Client: The target is a polyprenyl diphosphate synthase from Bacillota.

Target sequence: MMETMESREKIEEILDHGPRHVGIILDGNGRWAQQRGLVRTEGHKAGAGKVIEACRWADELGIEVLSLYAFSTENWKRSKEEVAALMSLLIEVVRIHFKELMDEGAKITVMGDITRLPLPTRKAVEYAIEKSKNNQGLVINIGLNYGGRDEIIRAFRRAGQAGISPHDLTAEDLDAFLDTRDFPPLDLIIRTGGEIRLSNFMIWQAAYAEFAFLDCYWPDFSKEDLVQACFSFSQRNRRFGGLTS

Starting minibinder: MEELRENLRIFLRVFPELKDEEKIEEIIEKFIKGVSLEELREFLEKLLSDENREFALDMLKRTYPDYFKKQEKNN

This is the structural model for those sequences.
Amino acid sequence: MMETMESREKIEEILDHGPRHVGIILDGNGRWAQQRGLVRTEGHKAGAGKVIEACRWADELGIEVLSLYAFSTENWKRSKEEVAALMSLLIEVVRIHFKELMDEGAKITVMGDITRLPLPTRKAVEYAIEKSKNNQGLVINIGLNYGGRDEIIRAFRRAGQAGISPHDLTAEDLDAFLDTRDFPPLDLIIRTGGEIRLSNFMIWQAAYAEFAFLDCYWPDFSKEDLVQACFSFSQRNRRFGGLTS
Amino acid sequence: MEELRENLRIFLRVFPELKDEEKIEEIIEKFIKGVSLEELREFLEKLLSDENREFALDMLKRTYPDYFKKQEKNN
């Protein structure tokens, strides 16, 4: 492993002042494959491999939670064939790739409504969550059938079930019922693929988050890209003494 | 039934040894017909590595426990 002197200095700064919770919108797998004359499933496979690398980089940089937009509520509109392929790939990723990360101490969590997933996919995900529940390392938080608007509605329902009247509900109350309630606040959102928007990703949590919108497609995302985004956050966080929550 | 077949396809496509869709459909038909656990295991032994066979059987048991309870009754 070889690092430049400048890169090492950035990593040290990130460890001291970097983001604790990073979200990623992983866009561009299809376009990456299309540019190479490959079928879309090759793009999704390349993207899955990149997720594993990014998890290892996040752990090295002291990130506590990595939230990934893996399958949105809007993604059901894709062809049945593509959806099925993504569901099969998810089983493979959880079985093979995340197993290695879990053996190294990573904890798997989910945001979104996984009860709507194909049953074998749901069971594979539930198994990974259960197997890693006592792990103390990086939290890999996977958005599955996730949408920020849906999450907010579900949080409202849970608050009501806990006896909180809509008339008395505060922002802090709602925070306590989000899918992400047990995590540090979302600090930084990175999006690959060239688009400048959230696409319904963690919209409540993003109120005070910083953003890094990158032009590269997700399979081309590099360690240097992650380091630079986290370093830029660190420089602002150090200057303001961690005033963001 | 169509949902069950599609879910089984999603699952079985995970295994690299099962690149041939005809093999996947054969496994699905045996499962749906309710062949004995011994017969299903023997069939999978011809198609999957020992590790992948055991994973497949474990996942099928976790996913469709009532199907396996019925099979235990018939053995």

Consultant: Every structure and binding outcome here comes from computation rather than experiment.

Client: Does changing the binder with Glu6→His and Arg62→Lys sacrifice predicted binding strength?

Consultant: Yes, a great deal. Glu6, in helix 1, grazes the target's Ala84, and Arg62, in helix 4, rests against its Tyr127. The variant has no reliable modelled placement, so neither change can be singled out. The starting design stays.

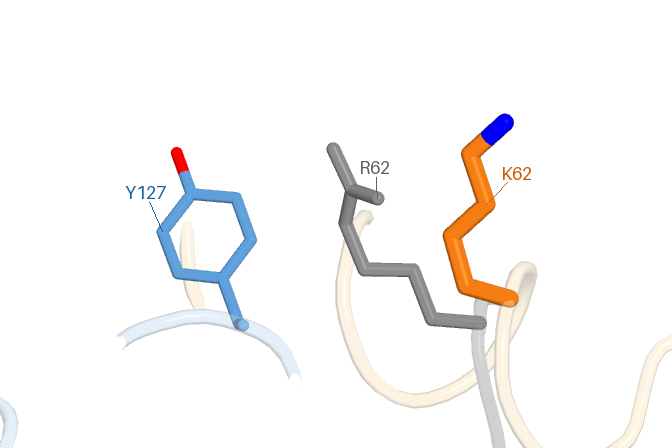
Arg62→Lys near the target's Tyr127, overlaid on the earlier pose, with the old side chain gray, the new one orange and target residues blue. Dashes in these pictures mark polar contacts in a single prediction; the description keeps to bonds found in a majority of the models.

Client: Does Leu47→Phe reduce the predicted hold on the target?

Consultant: No, the predicted hold becomes firmer. Neither side chain at this helix 3 position keeps contact with the target, so the contacts don't explain it. The larger ring may improve the binder's own packing. Phe47 carries forward.

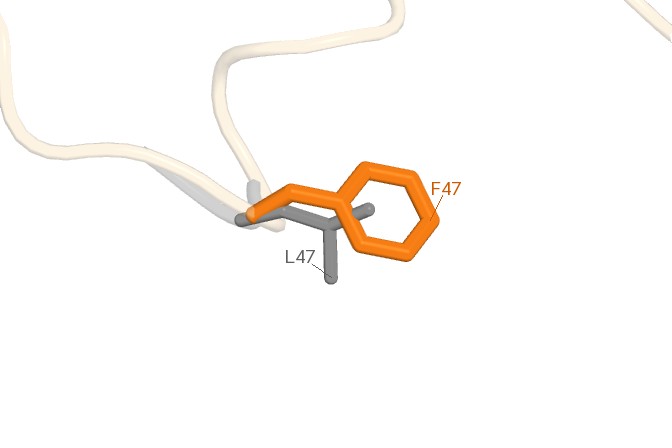
Leu47→Phe, with no target residue near enough to draw.

Client: Is predicted binding preserved with Leu37→Lys and Asp50→Glu?

Consultant: No, it's reduced compared with the best design so far. Position 37 in helix 3 and position 50 in helix 4 make no lasting target contact before or after, leaving the cause unclear. Both changes are dropped.

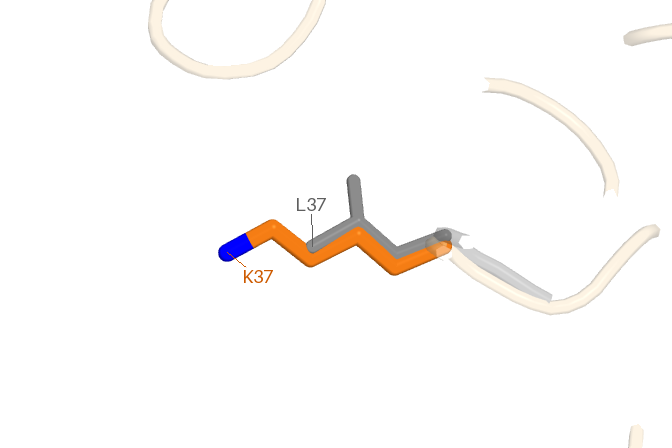
Leu37→Lys, with no target residue in drawing range.

Client: So if I introduce Asp50→Glu with Lys70→Glu, does predicted binding go down?

Consultant: No, it goes up, and both changes are kept. Position 70, in helix 5, also lacks steady target contact, so the interface offers no explanation. Glu50 appears in both a loss and a gain, which suggests its companion matters, but neither step isolates a change.

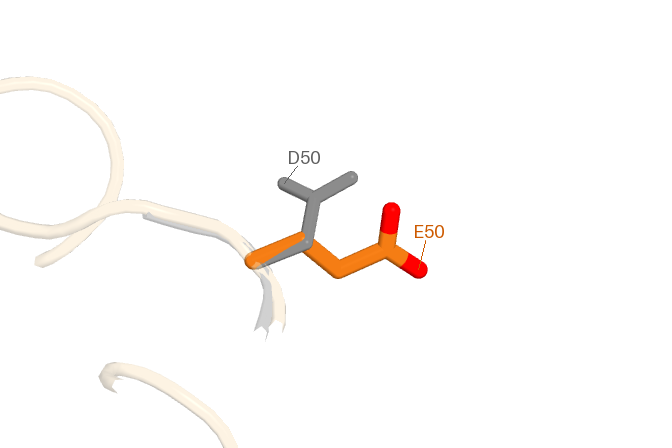
Asp50→Glu, with no target residue close enough to show.

Client: What's the predicted binding outcome of Glu6→Phe?

Consultant: A large reduction, so Glu6 stays. In the best design so far it has no steady contact, whereas Phe6 reaches the target's Lys80 and Ala84. Binder Asn52 gains a hydrogen bond to target Arg95, but binder Asp58 and Met59 lose their salt bridge and packing there, and binder Phe11 leaves target Ile91. The new contact at the edge seems to unsettle the center.

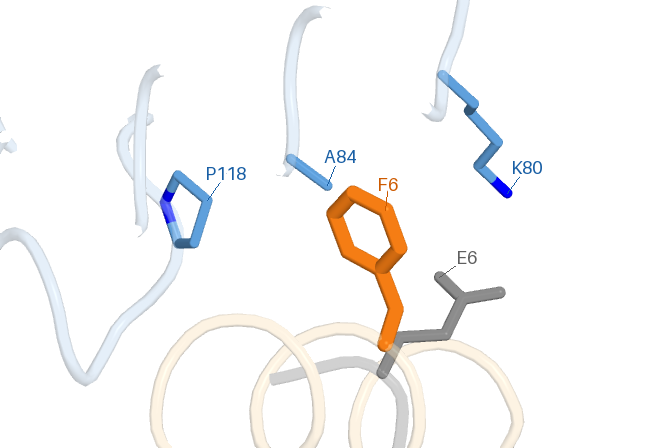
Glu6→Phe with the target's Lys80, Ala84 and Pro118.

Client: For predicted binding, is Phe55→Val with Arg62→Met an upgrade or a downgrade?

Consultant: A steep downgrade, and neither is kept. Phe55, in helix 4, lies against the target's Arg95 and Ile96, while the shorter valine loses touch. Met62 removes a positive charge near that arginine and meets the target's Lys123 as well as Tyr127. Binder Phe11 again leaves target Ile91. Losing the ring at 55 is a plausible cause, though the pairing leaves that open.

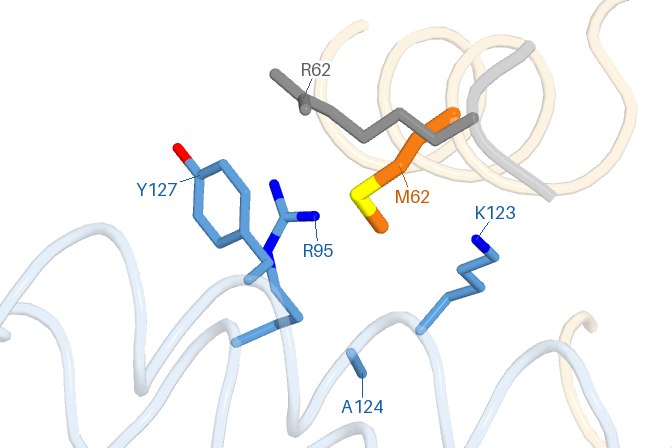
Arg62→Met with the target's Arg95, Lys123, Ala124 and Tyr127.

Client: Does Arg62→Phe sacrifice predicted strength?

Consultant: No, predicted strength improves, and Phe62 joins the best design so far. Arg62 touches the target's Tyr127 but sits close to its like-charged Arg95. Phenylalanine removes that repulsion and spreads across the target's Lys123, Glu126, Tyr127 and Glu130. Its flat face probably suits both the tyrosine ring and the carbon stems of the charged residues.

The pose shifts too. Binder Ile10 trades target Ala84 and Met87 for Pro120, binder Asn7 trades target Pro118 for Leu119, and binder Val14 gains a backbone hydrogen bond with target Arg95.

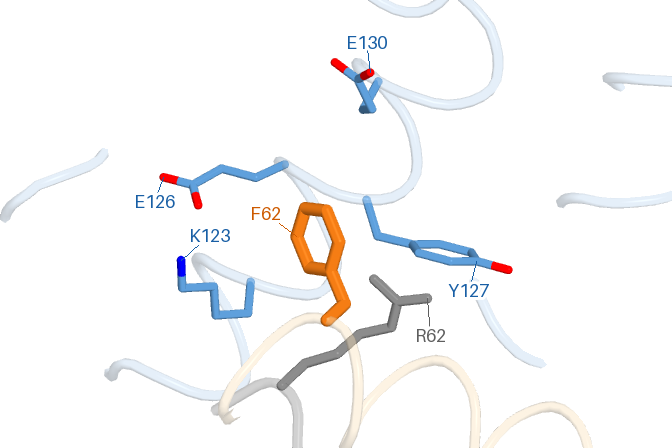
Arg62→Phe with the target's Lys123, Glu126, Tyr127 and Glu130.

Client: Do Val14→Trp and Met59→Tyr loosen the modelled hold?

Consultant: Yes, greatly, so both are discarded. In helix 1, Trp14 keeps valine's contacts with the target's Ser88 and Ile91 and adds Glu92, but loses the backbone bond with Arg95. In helix 4, Tyr59 still meets the target's Lys123 and Ala124 and hydrogen-bonds to the backbone of Pro120, but gives up Tyr127. Binder Tyr64 also leaves target Leu119. Either ring may be too bulky for a close fit.

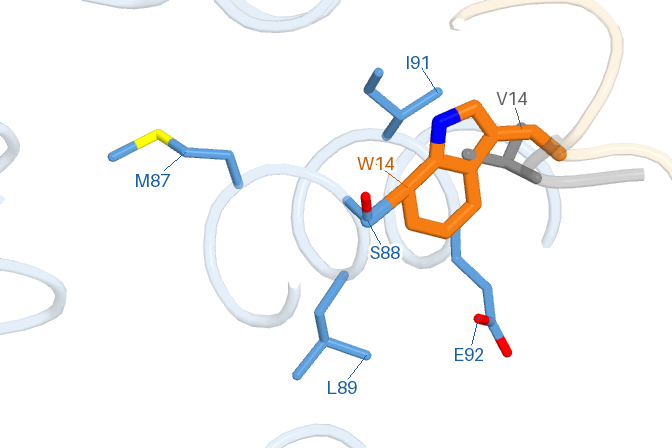
Val14→Trp with the target's Met87, Ser88, Leu89, Ile91 and Glu92.

Client: Is predicted binding preserved in the Phe62→Tyr variant?

Consultant: No, it's sharply reduced, and Phe62 stays. Tyrosine keeps the target's Lys123 and Tyr127 but loses Glu126 and Glu130. Binder Asp58 loses its hydrogen bond to target Tyr127, and binder Ile10 moves from target Pro120 toward Met87 and Ser88. The added hydroxyl may be hard to accommodate where the plain ring fits.

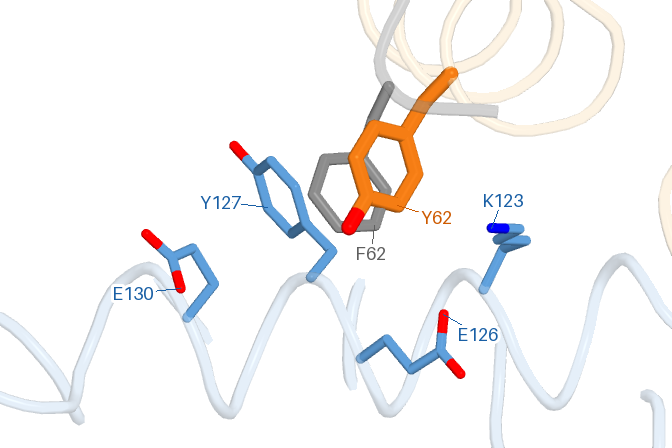
Phe62→Tyr with the target's Lys123, Glu126, Tyr127 and Glu130.

Client: If I introduce Pro16→Ser and Phe55→His, does predicted binding go down?

Consultant: Yes, it drops a long way, and neither is retained. Pro16, in the loop after helix 1, leans on the target's Arg95, and serine loses that contact. Phe55 now spans the target's Val94, Arg95 and Tyr127, while histidine keeps only Arg95. Binder Phe15 and Glu17 make new contacts with that arginine, apparently without compensating. A looser loop or a smaller, more polar ring could be responsible.

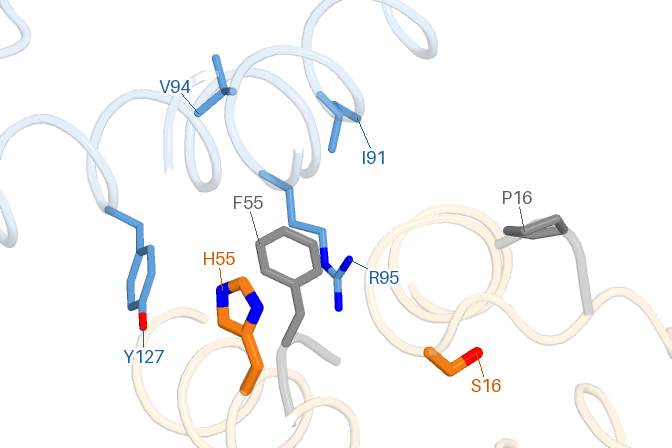
Phe55→His and Pro16→Ser with the target's Ile91, Val94, Arg95 and Tyr127.

Client: What's the computed binding outcome of Phe11→Val?

Consultant: A large reduction, so Phe11 remains. From helix 1, its ring reaches the target's Ile91, whereas valine touches Pro120 instead. Both are hydrophobic, so the likely lesson is that this position also needs reach and bulk.

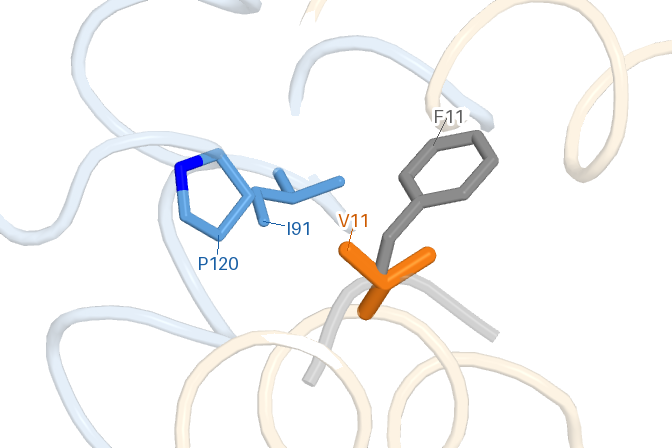
Phe11→Val with the target's Ile91 and Pro120.

Client: Is Phe55→Tyr with Thr63→Glu a predicted upgrade or downgrade?

Consultant: A major downgrade, and both are set aside. Tyr55 hydrogen-bonds to the backbone of the target's Arg95 and reaches Lys99, but loses Val94. In helix 4, Thr63 sits against the target's Leu119 and Lys123. Glu63 gives up Leu119 while forming a salt bridge with Arg95 and a backbone hydrogen bond with Lys123.

The pose shifts, and binder Asn7, Phe11 and Val14 each lose packing. The new polar bonds seem not to repay the lost fit, though I can't divide the blame between the changes.

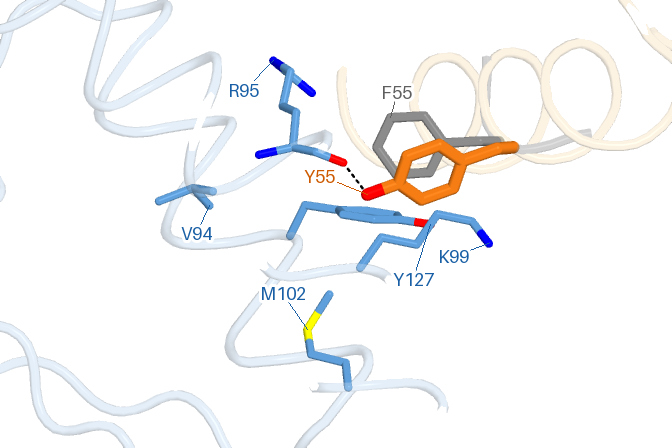
Phe55→Tyr with the target's Val94, Arg95, Lys99, Met102 and Tyr127, the old binder overlaid on the new pose.

Client: Do Val14→Leu and Asp58→Asn sacrifice predicted strength?

Consultant: Yes, so neither carries forward. Leu14 still meets the target's Ser88 and Ile91 but, like tryptophan, lacks the backbone bond with Arg95. Asn58, in helix 4, keeps aspartate's packing and hydrogen bond with target Tyr127. The visible loss is at 14, but removing the negative charge at 58 could also matter.

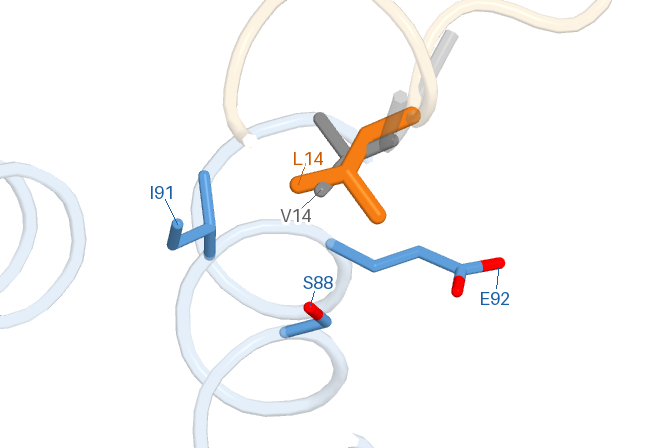
Val14→Leu with the target's Ser88, Ile91 and Glu92.

Client: Does Phe62→Leu reduce the predicted hold?

Consultant: Yes, the predicted hold weakens, and Phe62 stays. Leucine touches the target's Lys123 and Tyr127 but misses Glu126 and Glu130. The pose shifts, returning binder Ile10 toward target Ala84 and Met87 and costing binder Val14 its backbone bond. Hydrophobicity alone seems insufficient without the ring's breadth.

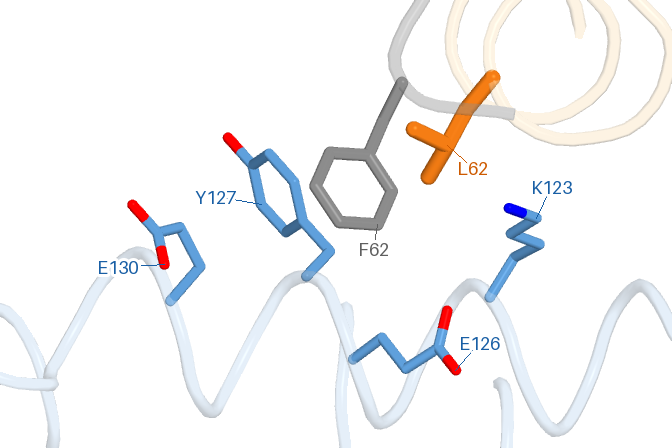
Phe62→Leu with the target's Lys123, Glu126, Tyr127 and Glu130.

Client: Is predicted binding preserved with Ile10→Leu and Phe62→Leu together?

Consultant: No, it's greatly reduced, and the pair is dropped. In helix 1, Leu10 meets the target's Met87, Ser88 and Pro118 in place of Pro120. Leu62 keeps only target Lys123, and binder Asp58 loses its bond to target Tyr127. The fall is larger than with Leu62 alone, suggesting that isoleucine's shape at 10 matters, at least in this pairing.

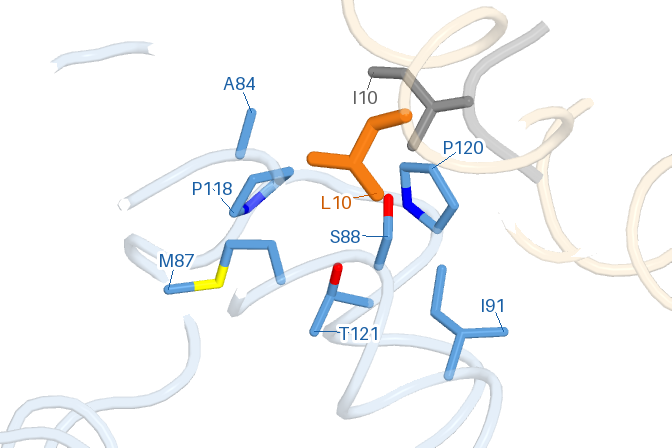
Ile10→Leu with the target's Ala84, Met87, Ser88, Ile91, Pro118, Pro120 and Thr121.

Client: If I introduce Phe11→Arg, does predicted binding go down?

Consultant: Yes, steeply, so Phe11 stays. The variant has no dependable modelled pose, so its contacts are unknown. Arginine has length, but a charged tip is probably a poor substitute for a nonpolar ring against the target's Ile91.

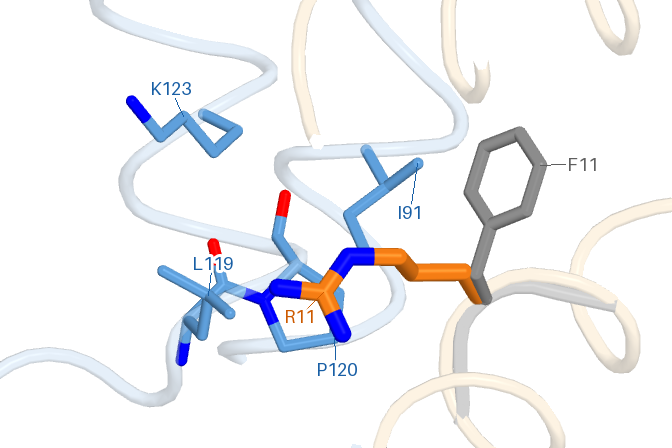
Phe11→Arg overlaid on the earlier pose, with the target's Ile91, Leu119, Pro120 and Lys123.

Client: What's the predicted binding outcome of Asn52→Phe?

Consultant: A reduction, and Asn52 is retained. From helix 4, it hydrogen-bonds to the target's Arg95. Phenylalanine cannot replace that bond and only brushes the arginine, which suggests this spot wants a polar partner.

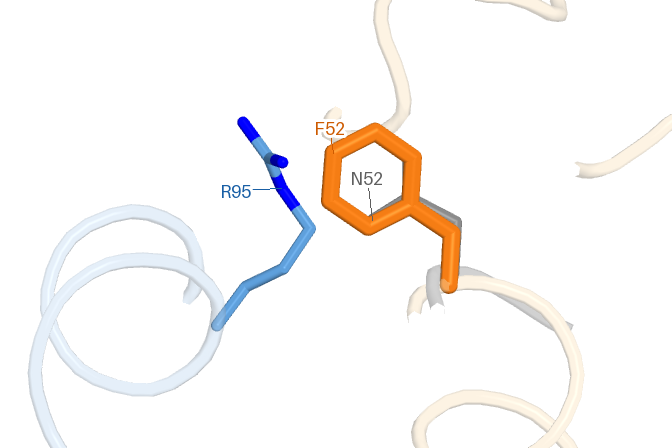
Asn52→Phe with the target's Arg95.

Client: For predicted binding, is Asn7→Asp with Asp58→Ser an upgrade or a downgrade?

Consultant: A large downgrade, so neither is kept. Asn7, in helix 1, rests on the target's Leu119 and Pro120, while aspartate meets Pro118 and Pro120. Ser58 loses both the packing and the hydrogen bond with target Tyr127, and binder Met59 leaves that ring too. A charge on a nonpolar patch or a side chain too short at 58 could explain it.

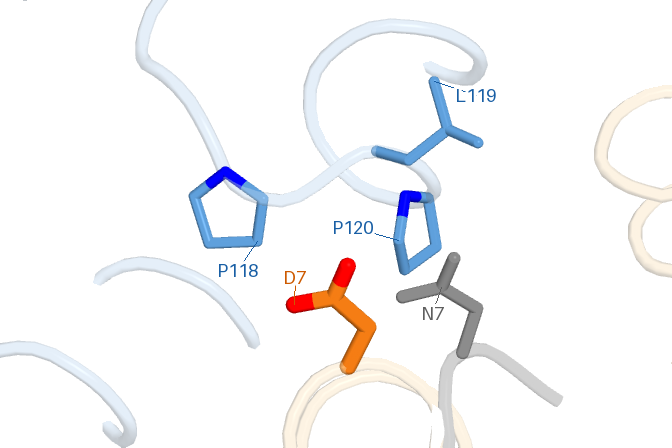
Asn7→Asp with the target's Pro118, Leu119 and Pro120.

Client: Which design is best overall?

Consultant: The one carrying Leu47→Phe, Asp50→Glu, Arg62→Phe and Lys70→Glu. Its predicted binding is far better than the start's, and its interface is modelled with confidence.

Final sequence: MEELRENLRIFLRVFPELKDEEKIEEIIEKFIKGVSLEELREFLEKFLSEENREFALDMLKFTYPDYFKEQEKNN

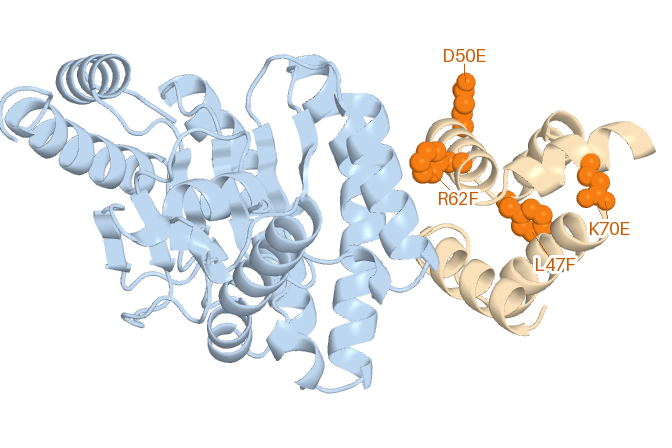
The whole final complex, with the target pale blue, the binder pale orange and side chains that differ from the start as orange spheres.

Client: What does this target want from a binder?

Consultant: The predictions favor close packing by binder helices 1 and 4. The clearest preferences are phenylalanine at 62, across the target's Lys123, Glu126, Tyr127 and Glu130, and at 11, against its Ile91. Around the target's Arg95, they favor a hydrogen-bonding Asn52 and, on evidence from paired changes only, Phe55, a compact Val14 and Pro16.

Also less certainly, they favor binder Asp58 and a flexible Met59 at the target's Tyr127, and uncharged Asn7, Ile10 and Thr63 around its Leu119 and Pro120. Phe47 and the Glu50 and Glu70 pair help in the models without steady target contact.

The predictions argue against shrinking or charging position 11, putting arginine, leucine or tyrosine at 62, and adding a ring at 6 or 52. They also warn against chasing new contacts or polar bonds at the expense of the packing already in place.